Student: The target is a peptidase inhibitor family I36 protein from Streptomyces clavifer.

Target sequence: MVAGGSLATAAPASATGGCSAGTLCVYSKVDFGGYKITSTSTNTCFRPNSVTANFGSYVQSYVNNLSVDAHTYSSVSNNWIKRRTLVSGGFSSEVPLYSVIMVCIGNANPENY

Starting minibinder: EPTQTLVSAKLLSKTPDRAEVEVEMRDKNGKIQTFYIDFETDDSKPDPVTLPFADGLVVILKN

All structures and outcomes here are computed predictions, with nothing measured in a lab.

What happens in the first step, with Q33->F, F39->L and F53->Y in the binder?

Tutor: The design underperforms badly in silico. F33 still touches the target's T44, but its ring cannot make glutamine's hydrogen bond. L39 and Y53 stay against the target's Y35 and V51, respectively. Hydrogen bonds to the target's R47 and T52 also disappear, so the cost may be shared.

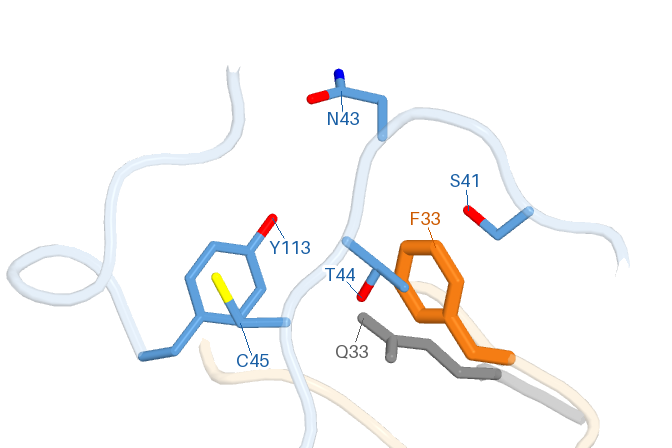
Q33->F near the target's T44 and C45, with old side chains gray, new ones orange and target residues blue. Dashes in these pictures mark polar contacts in a single prediction; the description keeps to bonds found in a majority of the models.

Student: What about K28->R, F39->I and A54->M?

Tutor: They are expected to hurt greatly. K28 lies against the target's N112 and Y113 and hydrogen-bonds to the backbone of its E111. Arginine retains only Y113, perhaps because its broader tip fits poorly. I39 still meets the target's Y35, and M54 gains a contact with its N49.

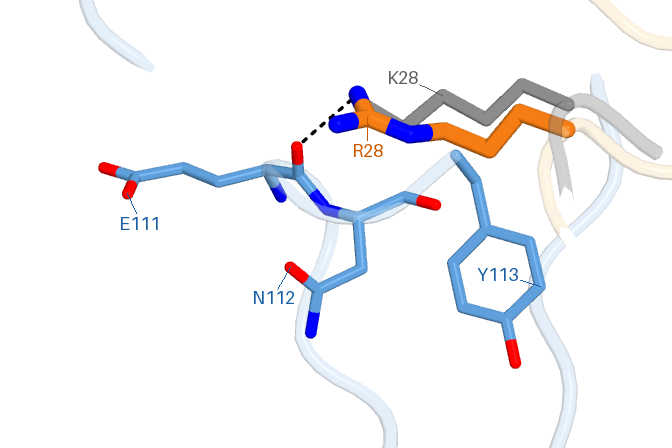
K28->R beside the target's E111, N112 and Y113.

Student: And F35->S, Y36->W and A54->Q?

Tutor: This step underperforms. The binder's F35, in its third strand, covers the target's I37, S39, F46 and V51, a largely hydrophobic patch that little serine hardly reaches. That may outweigh W36 reaching the target's T40 and Q54 hydrogen-bonding to its S50.

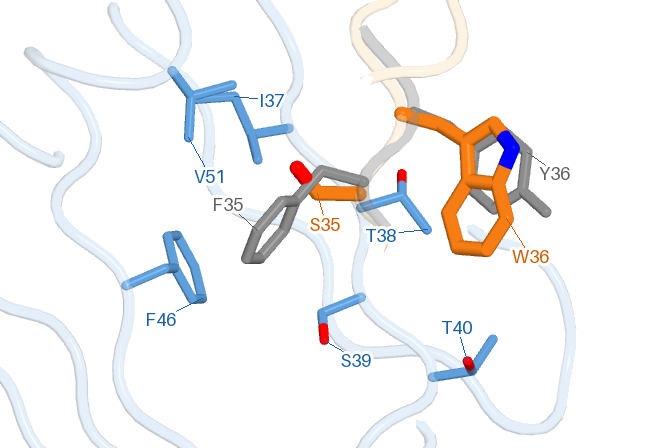
Y36->W and F35->S near the target's I37, T38, T40 and F46.

Student: Suppose the substitutions are F35->L, Y36->S and D38->E?

Tutor: That design outperforms the start in silico and becomes the parent sequence. L35 keeps a hydrophobic side chain on the target's F46. S36 trades packing for a side-chain hydrogen bond to the target's T38, and the longer E38 forms a salt bridge with its K36. The backbone bonds pairing the binder and target strands persist. No substitution can be credited alone.

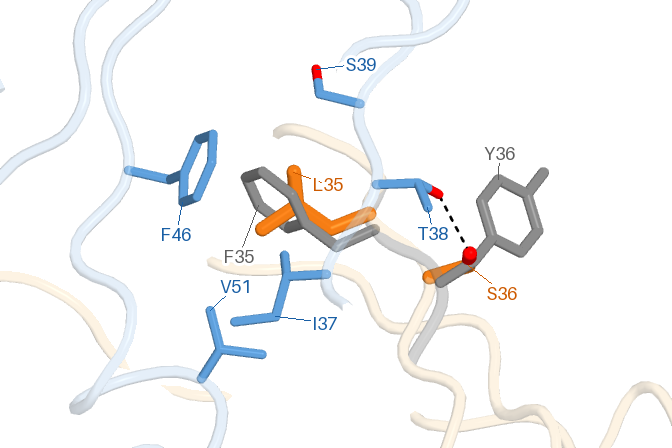
F35->L and Y36->S by the target's T38, S39 and F46.

Student: How do Q4->L, S36->Y and K62->R fare?

Tutor: Together they are expected to hurt. Q4, in the binder's opening loop, hydrogen-bonds to the target's backbone at R47 and Y113. Leucine still touches the target's F46 but has no polar group for those bonds. Y36 returns to packing on the target's T38, and R62 makes no lasting contact.

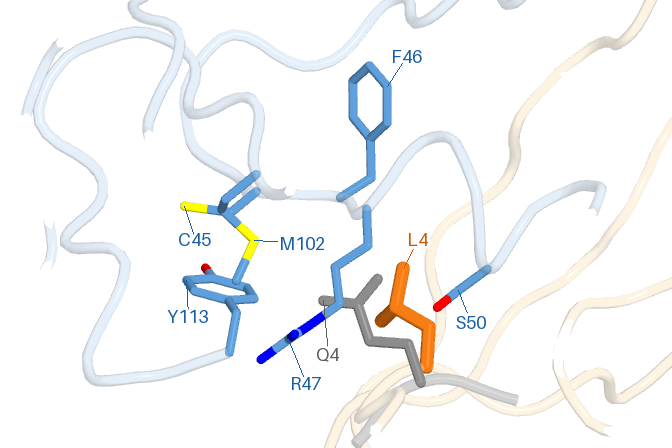
Q4->L near the target's F46, R47 and Y113.

Student: Next, T3->D, V23->L and I37->Q?

Tutor: The design underperforms severely, and its placement on the target is too uncertain to describe new contacts. In the parent sequence, the binder's I37 rests on the target's V51, while T3 and V23 only graze the surface. A polar glutamine may be unwelcome at that hydrophobic contact.

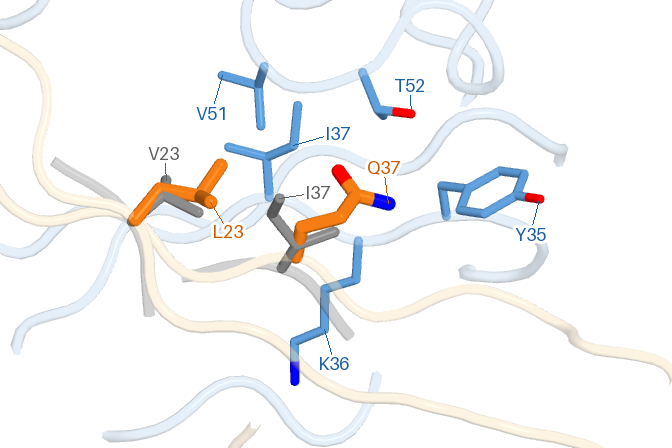
I37->Q and V23->L near the target's Y35, V51 and T52.

Student: What do L35->S, L51->V and F53->L do?

Tutor: They are expected to hurt a great deal. Each shrinks a side chain: S35 leaves the target's S39 and F46, the binder's V51 loses the target's T52, and L53 scarcely reaches the target's V51. The likely cost is less buried hydrophobic surface.

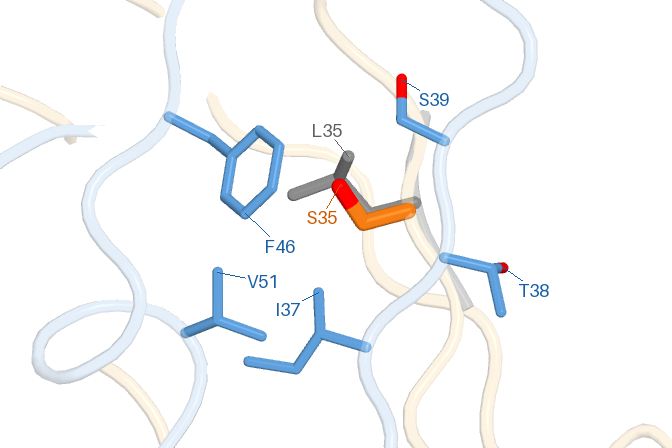
L35->S near the target's I37, S39 and F46.

Student: And E1->I, Q33->E and L51->I?

Tutor: This step also underperforms by a wide margin. E33 keeps the hydrogen bond to the target's T44 but loses the one to its C45 backbone, possibly because a carboxylate cannot donate as an amide does. I51 slips off the target's Y35, and I1 has no stable contact.

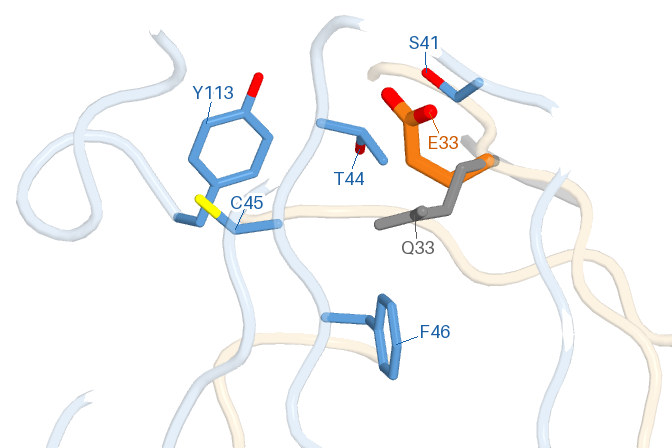
Q33->E beside the target's T44 and C45.

Student: What if Q4->L and S36->Y come with K10->E?

Tutor: That is expected to hurt substantially. L4 again forfeits glutamine's hydrogen bonds, while Y36 lies on the target's T38. Neither E10 nor the earlier R62 stays in touch with the target, so contacts don't explain the larger drop.

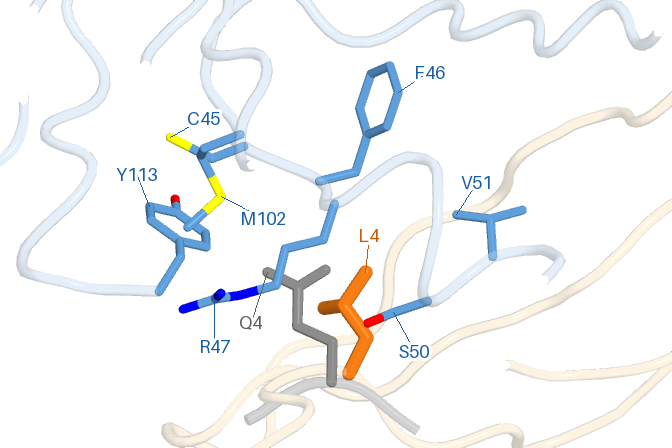
Q4->L by the target's F46, R47 and Y113.

Student: How about T3->N, S36->Y and D47->N?

Tutor: The result outperforms the parent sequence in silico and replaces it. Y36 packs against the target's T38, N3 only brushes its R47 and S50, and N47 makes no lasting contact. The binder's I37 also gains packing on the target's T52. The source of the improvement is unclear, but Y36 is evidently tolerated, which points toward Q4->L in the earlier losses.

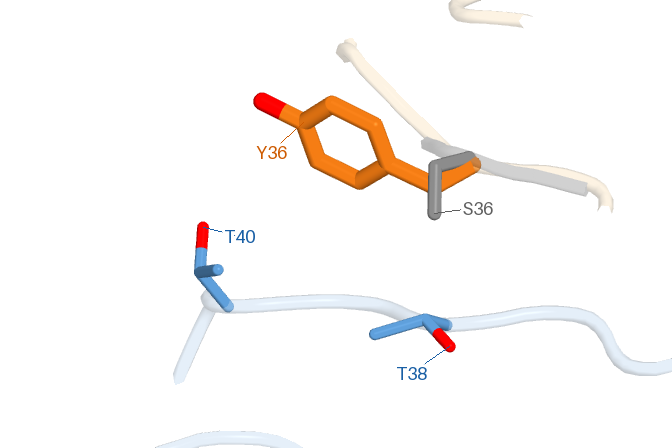
S36->Y beside the target's T38 and T40.

Student: Then R18->A, K28->L and E38->D?

Tutor: They are expected to hurt sharply. L28 lacks lysine's amine and loses the target's E111 and N112. The shorter D38 gives up the salt bridge to the target's K36, although aspartate did form it in one earlier variant. Position 18 has no steady contact either way.

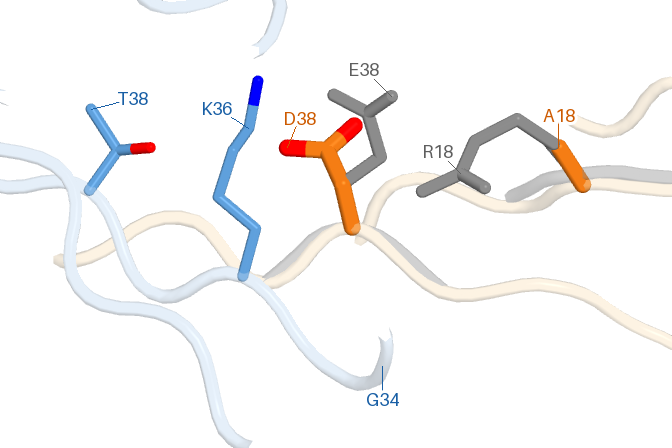
E38->D and R18->A, with the target's G34, K36 and T38.

Student: What comes of V23->L, F39->A and L51->M?

Tutor: The design underperforms heavily. A39 still touches the target's Y35, but a methyl group offers much less surface than an aromatic ring. L23 and M51 remain marginal. The contacts change little, so poorer packing, perhaps within the binder too, is only a guess.

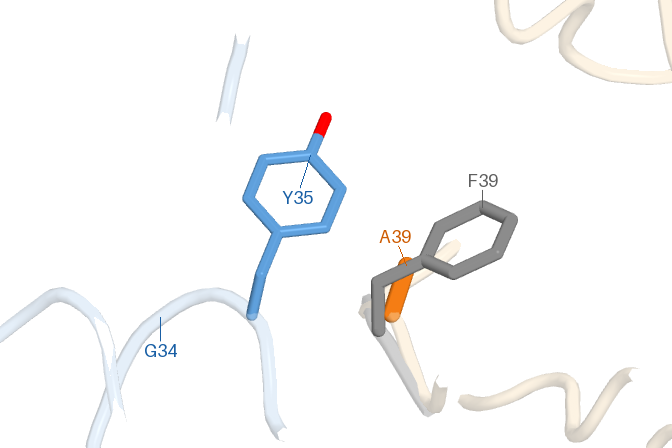
F39->A next to the target's G34 and Y35.

Student: And T15->D, T50->V and P52->Y?

Tutor: This step is expected to hurt considerably. P52, in the binder's fourth strand, nestles against the target's A53 and N54. Y52 keeps the backbone hydrogen bonds and adds one to N54, but stops packing on A53. Proline's compact, rigid ring may fit better. D15 and V50 have no stable contacts.

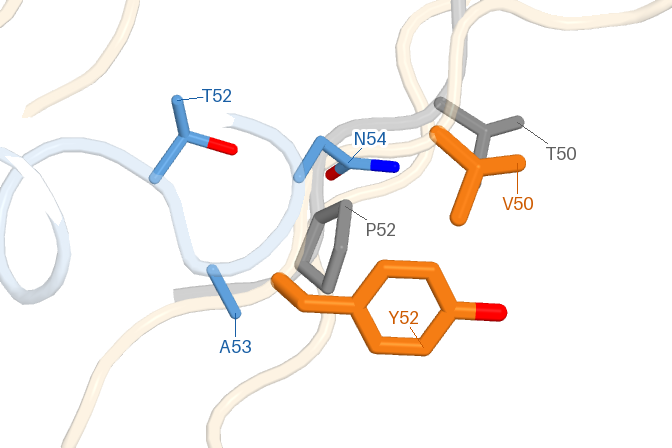
P52->Y and T50->V near the target's T52, A53 and N54.

Student: What about P2->W, N3->E and L35->T?

Tutor: They leave the design underperforming badly. W2 and E3 only skim the target's R47. The smaller, more polar T35 keeps the target's I37 and F46 but loses its S39. The binder's Q4 also loses its grip on F46 and R47, so the neighboring loop substitutions may share the blame.

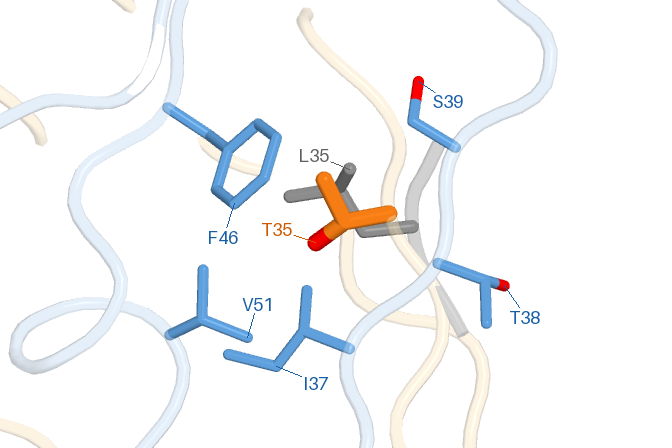
L35->T by the target's I37, S39 and F46.

Student: How do Q4->L, P52->T and N63->Q turn out?

Tutor: They are expected to hurt markedly. L4 once more lacks the bonds to the target's R47 and Y113. T52 in the binder gains a hydrogen bond to the target's N54 but no longer packs against it. Q63 makes no lasting contact.

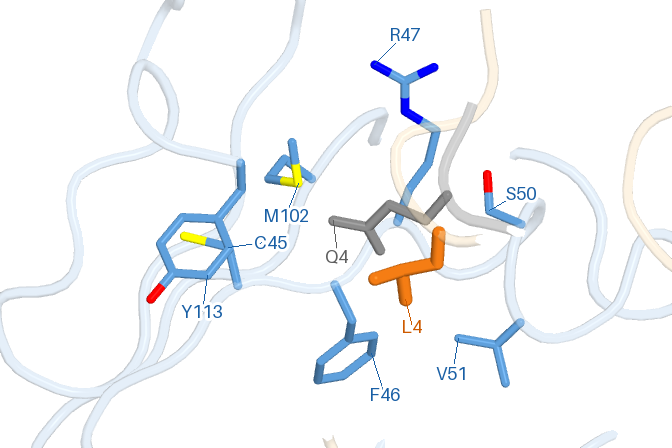
Q4->L near the target's F46, R47 and Y113.

Student: And L35->F, D43->P and P52->S?

Tutor: This step underperforms the parent sequence. F35 adds contact with the target's V51, but S52 loses proline's packing on its A53 and N54, and the binder's Q4 loses its bond to the target's Y113. P43 has no steady contact, though proline could alter its loop.

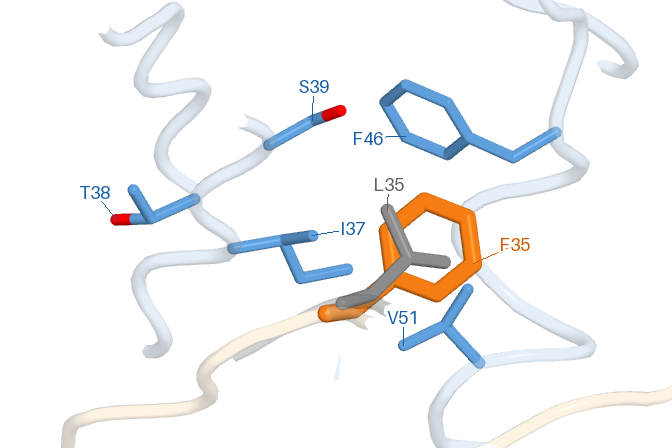
L35->F against the target's I37, S39, F46 and V51.

Student: Which design is best overall?

Tutor: The one carrying T3->N, F35->L, D38->E and D47->N, with position 36 back to tyrosine. It far outperforms the start in silico, and its interface is confidently predicted.

Final sequence: EPNQTLVSAKLLSKTPDRAEVEVEMRDKNGKIQTLYIEFETDDSKPNPVTLPFADGLVVILKN

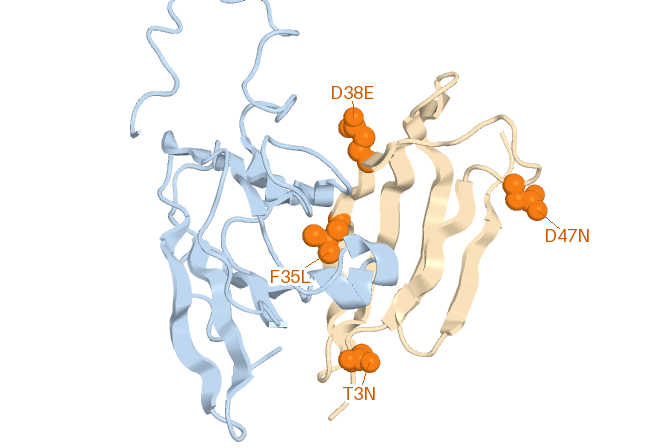
The final complex, target pale blue and binder pale orange, with side chains that differ from the start as orange spheres.

Student: What does this target want from a binder?

Tutor: The predictions favor a strand that pairs with the target's K36 and T38 through binder positions 38 and 36, with glutamate at 38 for a salt bridge and tyrosine or serine at 36. Around it they favor hydrophobic side chains: leucine at 35 on the target's F46, I37 and F53 on its V51, F39 on its Y35, and P52 against its A53 and N54. Binder residues Q4, K28 and Q33 supply polar tips that hydrogen-bond to the target's backbone.

They disfavor swapping those polar residues for hydrophobic ones, or even K28->R and Q33->E, as well as small or polar residues at 35, 37 and 39, and replacing P52. Since substitutions always come in groups, each preference is an inference.